A binder for this site had to solve a mixed chemical problem. The surface, on a DUF4375 domain-containing protein from Tardiphaga sp., set amide and acidic side chains, which are costly to strip of water, among aromatic and aliphatic groups that favor burial. It was built from several helices and adjoining loops, including the chain's N-terminal stretch. Every structure and every effect on binding described here was computed, and none was measured.

The target sequence was: MADIAKPGKDPADFDLSLPEDALALVEDFHGEWYNGGFSQLFANWDRTNIVLIPEALRIIGAPEAAPIVEAAIAEFPDDQDDWRDLASKAMLDPASPLGNKLWELNSPLGDLEDAIQQAAEAFELKLSEDEDL

The starting design, an 83-residue minibinder, was: GFRIYFLRFTYEEDGKSYLVDAVLEYPDDLDIEDLSPKDEDEVKVHIVSVEDNPEIDPEDVLEYLLDILDNGEEEKLESFRRR

In silico complex, binder last:
Amino acid sequence: MADIAKPGKDPADFDLSLPEDALALVEDFHGEWYNGGFSQLFANWDRTNIVLIPEALRIIGAPEAAPIVEAAIAEFPDDQDDWRDLASKAMLDPASPLGNKLWELNSPLGDLEDAIQQAAEAFELKLSEDEDL
Amino acid sequence: GFRIYFLRFTYEEDGKSYLVDAVLEYPDDLDIEDLSPKDEDEVKVHIVSVEDNPEIDPEDVLEYLLDILDNGEEEKLESFRRR
Repeated sequence: MADIAKPGKDPADFDLSLPEDALALVEDFHGEWYNGGFSQLFANWDRTNIVLIPEALRIIGAPEAAPIVEAAIAEFPDDQDDWRDLASKAMLDPASPLGNKLWELNSPLGDLEDAIQQAAEAFELKLSEDEDL
Repeated sequence: GFRIYFLRFTYEEDGKSYLVDAVLEYPDDLDIEDLSPKDEDEVKVHIVSVEDNPEIDPEDVLEYLLDILDNGEEEKLESFRRR
């Protein structure tokens, strides 16, 4: 993986019935998470796209990573619309309960990083072969 | 809106070097790789940790970071997962 992860954008609406969207979501998720972990991911992304990540991981062939992302999602309150403020505070205070938990979850996801990348590469190849048909 | 972005780097001042973990806060309509000293008024740095010296001036650190980006020296900046 090169240098600085490319900047993510404000979340776009992803449609997981479109295989290209599932792949794009996982690639964008990985770039953001790789740079600043779950805290950065949750601080920069709208929750509507974050909650799609586990299924996108399953779609592209990395299902073992989905429960880890689901565990990170579970640390955030269901009854709030904007998780960004909580995540930003967690990133600036890693010793806080939320910051510590998100930090702990980074490790098991990191153990799967090669598997996620290999799955994404295989999935992308499959999409390009289907377009040729 | 604003984005946050983690950076780990060696900050150099007065012949001394300090490993810094920082979070850069910048407008979401800017690309981090295109930031330069001209953007200093729109960007903030938050120091998360500093090896050996907890009292460094965030404004000096921000100027240092923006010079690295402006000079295209991104290899001096590390992501959270790069070791």

In the starting model, the binder's first strand formed backbone hydrogen bonds with target N35, Q40 and N44. Binder V23, H46 and V48 lay against the patch formed by target M91, L92 and P94, while binder S79, F80 and R81, in the C-terminal loop, reached target Y34 and its surroundings. A script chose the substitutions, and each variant was made from, and compared with, the best design so far.

## Variant 1: position 4

The substitution I4→Y, in the binder's first strand, improved the modelled interface. Isoleucine had rested against target A43 and M91. Tyrosine kept the backbone hydrogen bond to target N44 and lay against S88 and M91, so its longer, flat side chain probably suited this partly polar helical surface. Elsewhere, binder R3 and D31 gained salt bridges to target D10 and K9, respectively, while binder F6 lost contact with M91. Y4 was carried forward.

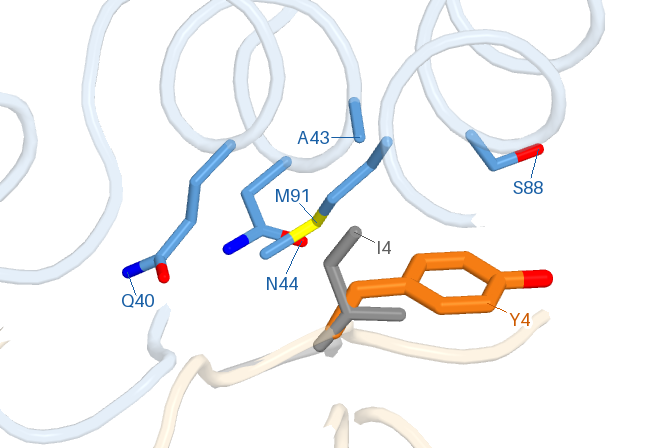
I4→Y near target N44, S88 and M91, with the old side chain in gray, the new one in orange and target residues in blue. Dashes in these pictures mark polar contacts in a single prediction; a bond that most other predictions lack is treated as absent in the text.

## Variant 2: position 83

With R83→I at the binder's C-terminus, the design scored far below the best so far. The arginine had made no persistent contact with the target, yet the variant could not be placed on it with any confidence. No lost contact of R83 explained the result, and the substitution was discarded.

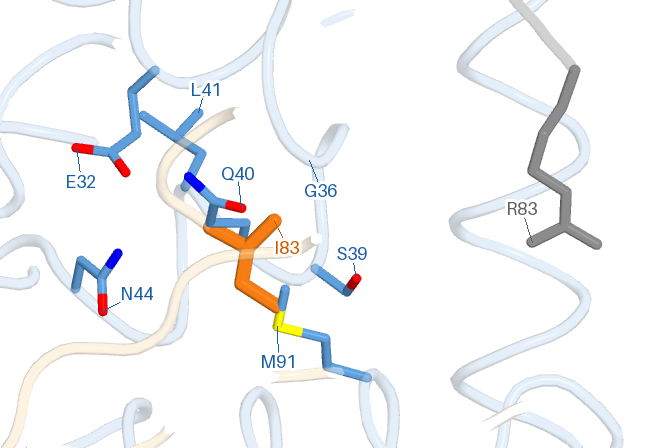
R83→I, with the variant laid onto the earlier design's pose, near target E32, Q40 and N44.

## Variant 3: positions 3 and 83

Together, R3→K and R83→M left the expected affinity about unchanged and were not kept. Binder R3 had hydrogen-bonded to the backbone of target G8, K9 and N44 and paired with D10, though it sat close to the like charge of target R84. Lysine only touched N44. New bonds, including a salt bridge from binder D28 to target R84, may have compensated. M83 stayed clear of the target, and its tolerance suggested that lost charge alone did not explain the isoleucine result.

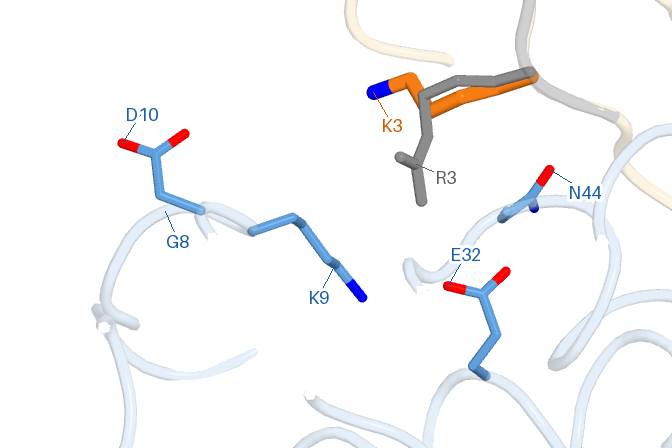
R3→K beside target G8, K9, D10, E32 and N44.

## Variant 4: position 77

L77→I, in a binder loop, scored level with the best design so far and was set aside. Leucine had only grazed target I4, and its isomer made no lasting contact. The salt bridge from binder D31 to target K9 also disappeared, apparently at little cost.

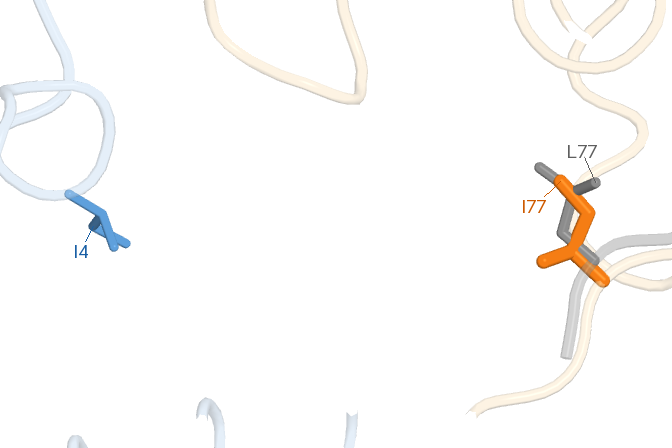
L77→I near target I4.

## Variant 5: positions 5 and 26

The pair Y5→D and Y26→N made the binder far less likely to bind, by the model, and was rejected. Binder Y5 had lain against target A5 and N35 and hydrogen-bonded to N35, while Y26, in the second strand, had skimmed target G8. Neither replacement held a contact, and the binder adopted a different pose. Aspartate and asparagine both favor strands poorly and may have unsettled the sheet, but their effects could not be separated.

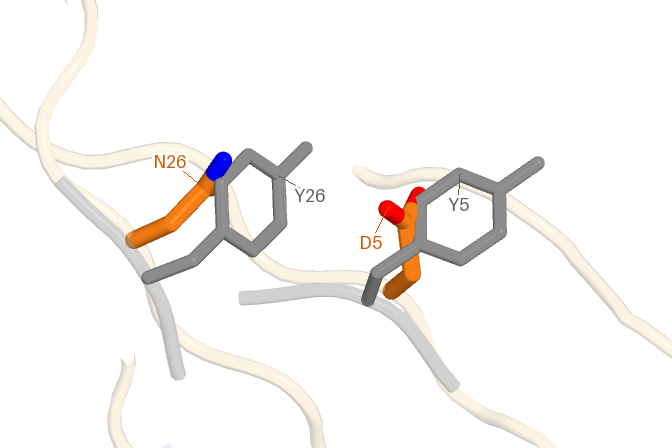
Y5→D and Y26→N, with the old binder laid onto the new pose and no target residue close enough to be drawn.

## Variant 6: positions 4 and 23

The modelled interface deteriorated sharply with Y4→Q and V23→N, and both were dropped. Glutamine kept the backbone bond to target N44 and touched A43 and M91, losing S88. Asparagine, like valine, sat against target M91 and L92, and binder V48 lost contact with target P94. With so many contacts preserved, the likely cost was chemical: polar amides now covered a nonpolar patch that offered them little hydrogen bonding. Either substitution, or both, could have been responsible.

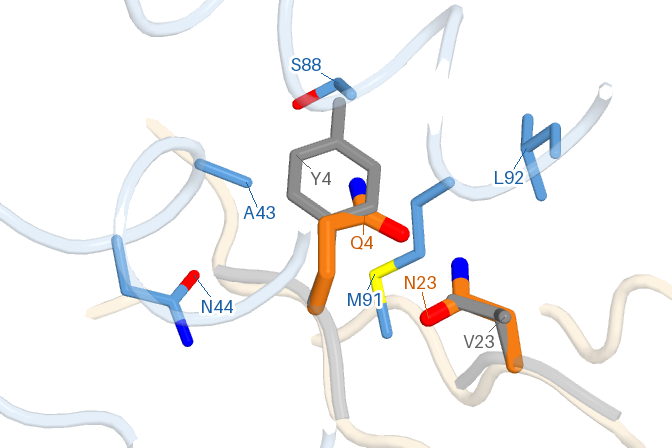
Y4→Q and V23→N against target A43, N44, S88, M91 and L92.

## Variant 7: position 5

On its own, Y5→S was expected neither to help nor to hurt, and it was not retained. Serine gave up the tyrosine's contact with target A5 and its hydrogen bond to N35, and only brushed P7, N35, Q40 and M91. The ring was thus dispensable in this design, which suggested that variant 5 had suffered from the aspartate itself, from Y26→N, or from their combination.

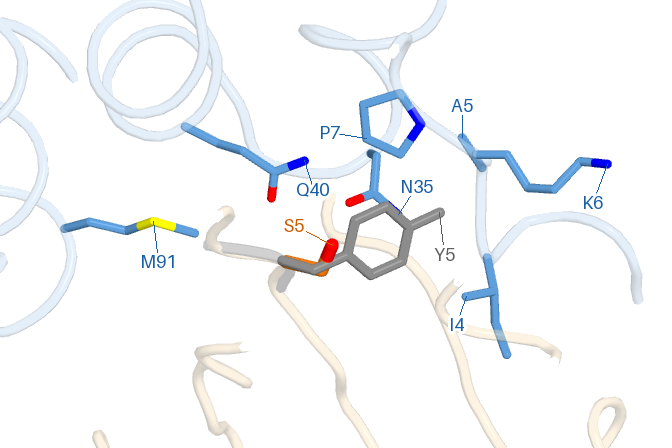
Y5→S among target A5, P7, N35, Q40 and M91.

## Variant 8: positions 5 and 74

Combining Y5→A with E74→Y made no appreciable difference to the modelled interface, so neither was kept. Alanine touched target P7 instead of A5 and N35, and the tyrosine at loop position 74 met target I4 as glutamate had. Binder R3 lost its salt bridge to target D10, and binder F6 its backbone bond to N35. Even these losses were tolerated.

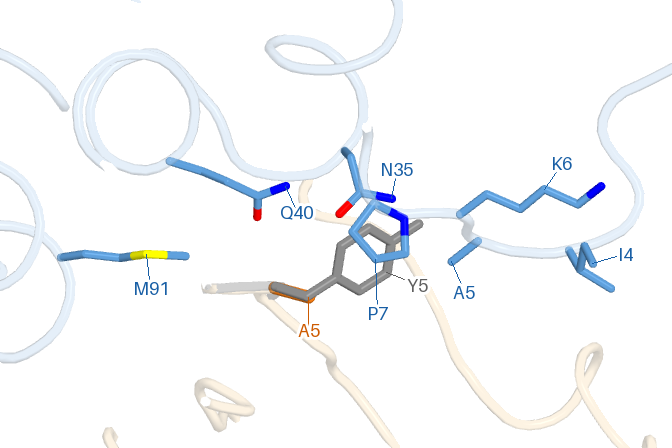
Y5→A near target A5, P7 and N35.

## Variant 9: position 81

R81→Y, in the binder's C-terminal loop, scored about the same as the best design so far and was left behind. Arginine had lain along target W33 and Y34 and formed a salt bridge with E113. Tyrosine covered the same aromatic residues, touched G110 and E113, and hydrogen-bonded to the backbones of Y34 and G110. These gains plausibly balanced the lost ion pair.

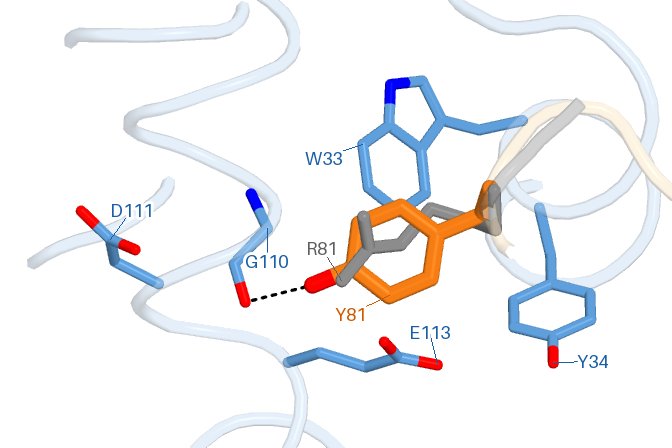
R81→Y beside target W33, Y34, G110 and E113.

## Variant 10: positions 4 and 5

By the model, a binder carrying Y4→F and Y5→I was about as likely to bind as before, and the pair was not adopted. Phenylalanine preserved the contacts with target N44, S88 and M91 and added A43, suggesting that the tyrosine hydroxyl was not essential. Isoleucine touched target P7 instead of A5 and N35. The pose shifted, taking binder R3 from target G8, K9 and D10 to P7 and returning binder F6 to M91.

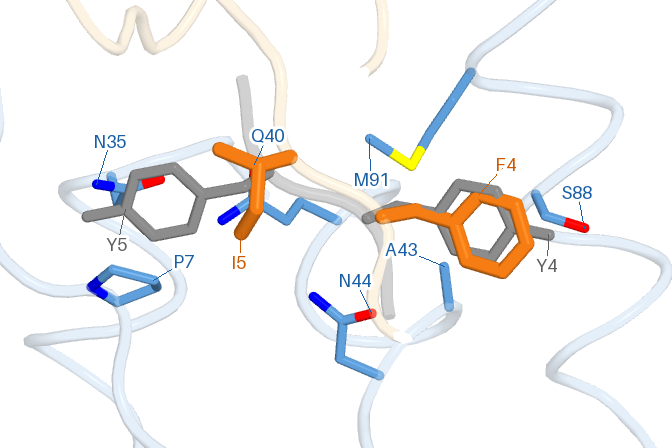
Y4→F and Y5→I with target P7, N35, N44, S88 and M91.

## Variant 11: positions 31 and 83

Expected affinity held steady after the loop substitutions D31→Y and R83→N, which were not carried forward. Tyrosine abolished the salt bridge from binder D31 to target K9 without making a stable contact of its own, and binder R3 also left K9. Asparagine, like arginine, did not engage the target. As in variant 4, the pairing with K9 seemed to contribute little.

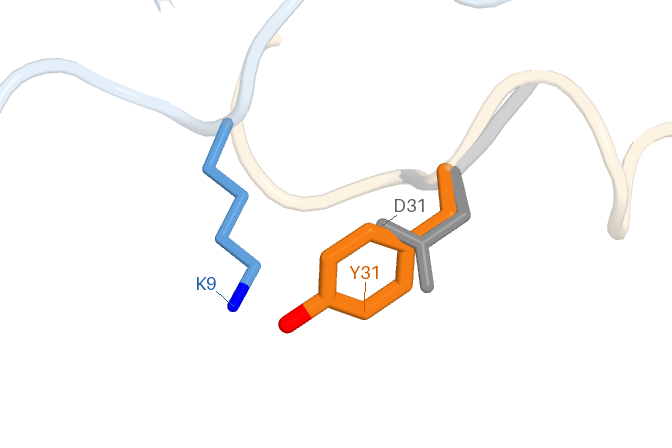
D31→Y near target K9.

## Variant 12: positions 6 and 74

F6→Y with E74→R left the modelled interface no better and no worse, and the best design so far stood. Binder position 6 bonded to target N35 and Q40 through its backbone, which either aromatic residue could do. Arginine at position 74 lost the glutamate's contact with target I4. Both changes may have been neutral, or small effects may have cancelled.

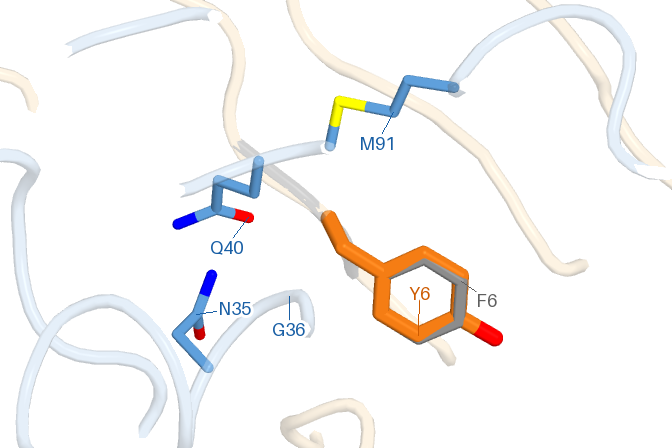
F6→Y beside target N35, G36, Q40 and M91.

## Variant 13: positions 5 and 65

The variant bearing Y5→A and L65→I scored on a par with the best design so far and was not kept. Alanine lost the hydrogen bond to target N35 and made only glancing contact with A5, Q40 and M91. Position 65, in the binder's second helix, was away from the target with either residue. Binder R3 and I32 gained contact with target P7, and binder S79 a backbone bond to target D3, perhaps offsetting losses there and at target G8 and K9.

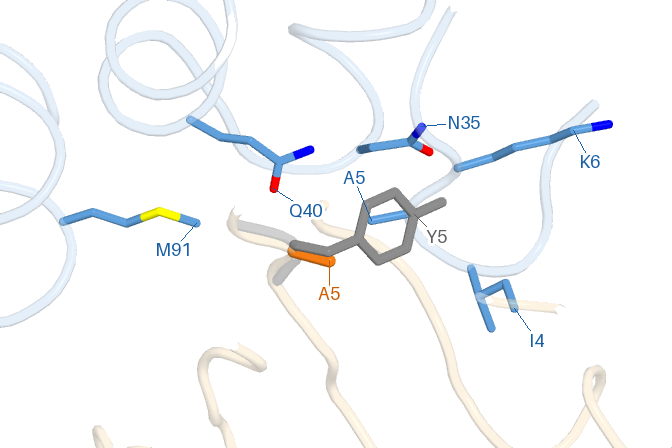
Y5→A near target A5, N35, Q40 and M91.

## Variant 14: positions 6 and 82

F6→Y together with R82→D was expected to enhance affinity. Binder Y6 kept the backbone bonds to target N35 and Q40. In the C-terminal loop, R82 had made no sustained contact, whereas aspartate hydrogen-bonded to target Y34, a natural partner for a short carboxylate. This new bond, and the neutral result for F6→Y in variant 12, pointed toward D82, although it was never tested alone. Both substitutions were carried forward.

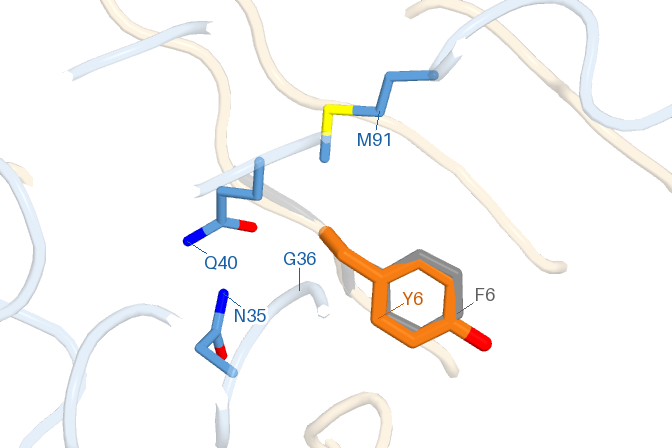
F6→Y with target N35, G36, Q40 and M91.

## Variant 15: positions 2 and 79

No clear change in expected affinity followed from F2→E and S79→H, and the pair was set aside. Binder F2, in the first strand, had just reached target N44, and glutamate made no lasting contact. Histidine retained serine's contacts with target Y34 and N35, including the hydrogen bond to N35, and extended to target I4 and A5, bonding to the A5 backbone. The wider footprint brought no net gain.

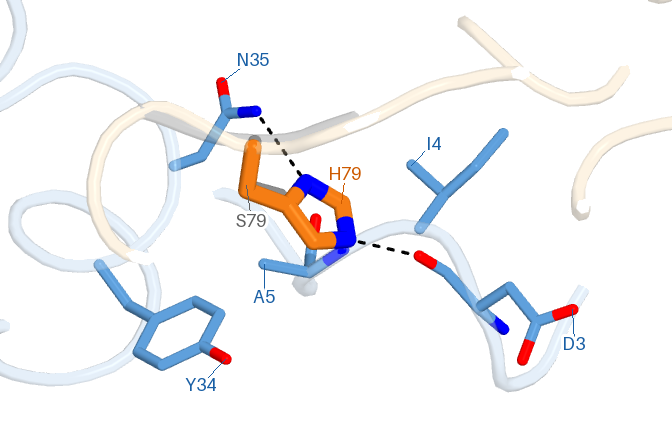
S79→H among target I4, A5, Y34 and N35.

## Variant 16: positions 2 and 69

When F2→E was paired with L69→I, the design scored above the best so far, and both substitutions were kept. Binder position 2 exchanged a marginal contact with target N44 for one with A43. In the second helix, L69 had grazed target I4, whereas isoleucine stayed clear, and binder D31 lost its salt bridge to target K9. These contacts did not explain the gain, which could not be assigned to either substitution.

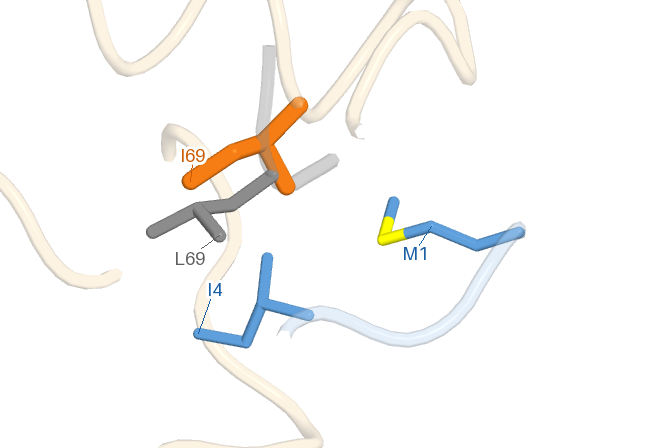
L69→I near target M1 and I4.

## Variant 17: positions 32 and 38

The modelled interface was about equally good with I32→P and K38→E, and neither was adopted. Binder I32, in a loop, had rested on target P7, a contact that proline lost. Position 38, in the first helix, engaged the target with neither charge. Binder R3 also lost its salt bridge to target E32, so neither that pairing nor the I32 contact appeared essential.

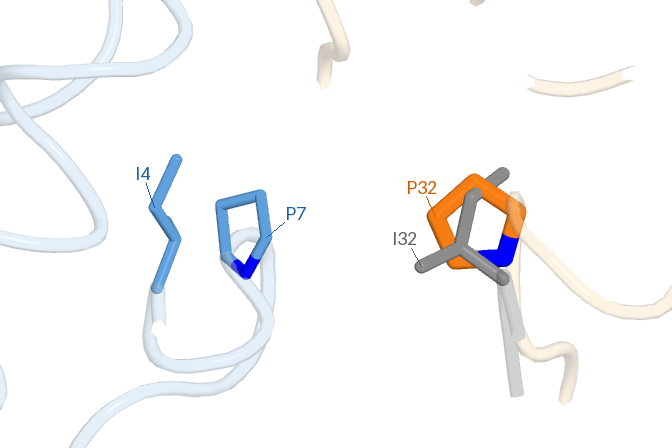
I32→P near target I4 and P7.

## Variant 18: positions 5 and 6

Y5→I with Y6→F was expected to reduce affinity and was rejected. Binder Y5 had by now covered target I4, A5, P7 and N35, hydrogen-bonding to N35 and the A5 backbone. Isoleucine touched only P7 and N35 and made neither bond, while F6 reproduced the contacts of Y6. Binder L7 gained target I4, but binder R3, F80 and R81 lost interactions with target E32, G37 and G110, respectively. Y5 may have mattered more here than in the earlier designs that tolerated its replacement, although a contribution from Y6→F could not be excluded.

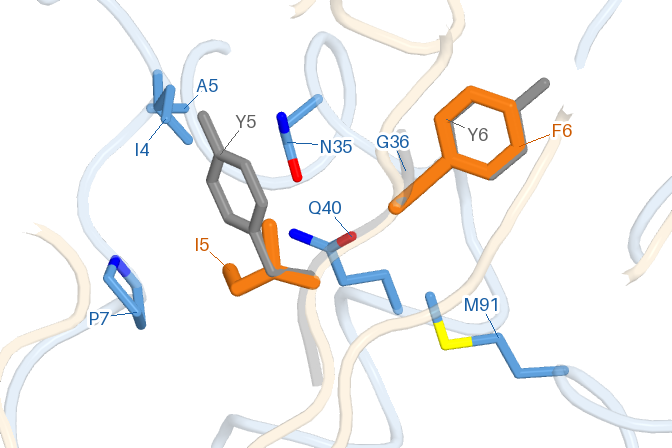
Y5→I and Y6→F among target I4, A5, P7, N35, G36 and Q40.

## The resulting design and the needs of the site

The best design overall was variant 16, carrying F2→E, I4→Y, F6→Y, L69→I and R82→D. It scored far above the starting design, and its interface was predicted with confidence.

Its sequence was: GERYYYLRFTYEEDGKSYLVDAVLEYPDDLDIEDLSPKDEDEVKVHIVSVEDNPEIDPEDVLEYLLDIIDNGEEEKLESFRDR

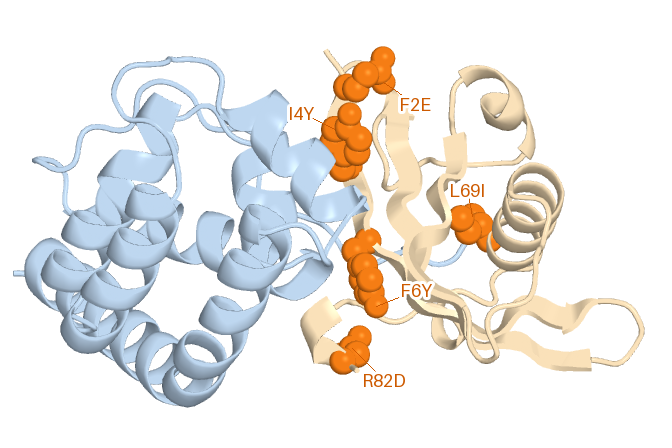
The final complex, with the target in pale blue, the binder in pale orange and side chains that differ from the start as orange spheres.

The predictions favored a binder whose first strand met target N44, N35 and Q40 through the backbone of positions 4 and 6. An aromatic ring at position 4 suited target S88 and M91, and I4→Y was the only gain traced to a single substitution. Position 6 accepted either aromatic residue tried, with tyrosine in the best design. Position 5 tolerated small residues early on, but tyrosine appeared the safer choice in the final setting. Binder V23, H46 and V48 covered target M91, L92 and P94, where a nonpolar residue at position 23 seemed preferable.

The C-terminal loop supplied the other main anchor. Binder F80, never varied, bonded to the backbone of target N35 and lay against W103 and N106. Position 81 accepted arginine or tyrosine over target W33 and Y34, and a short hydrogen-bond acceptor at position 82 appeared to suit Y34. Salt bridges to target K9, D10 and E32 could be lost with little predicted penalty. The predictions argued against polar amides together at positions 4 and 23, against aspartate at 5 combined with asparagine at 26, and, for reasons the contacts did not reveal, against isoleucine at 83.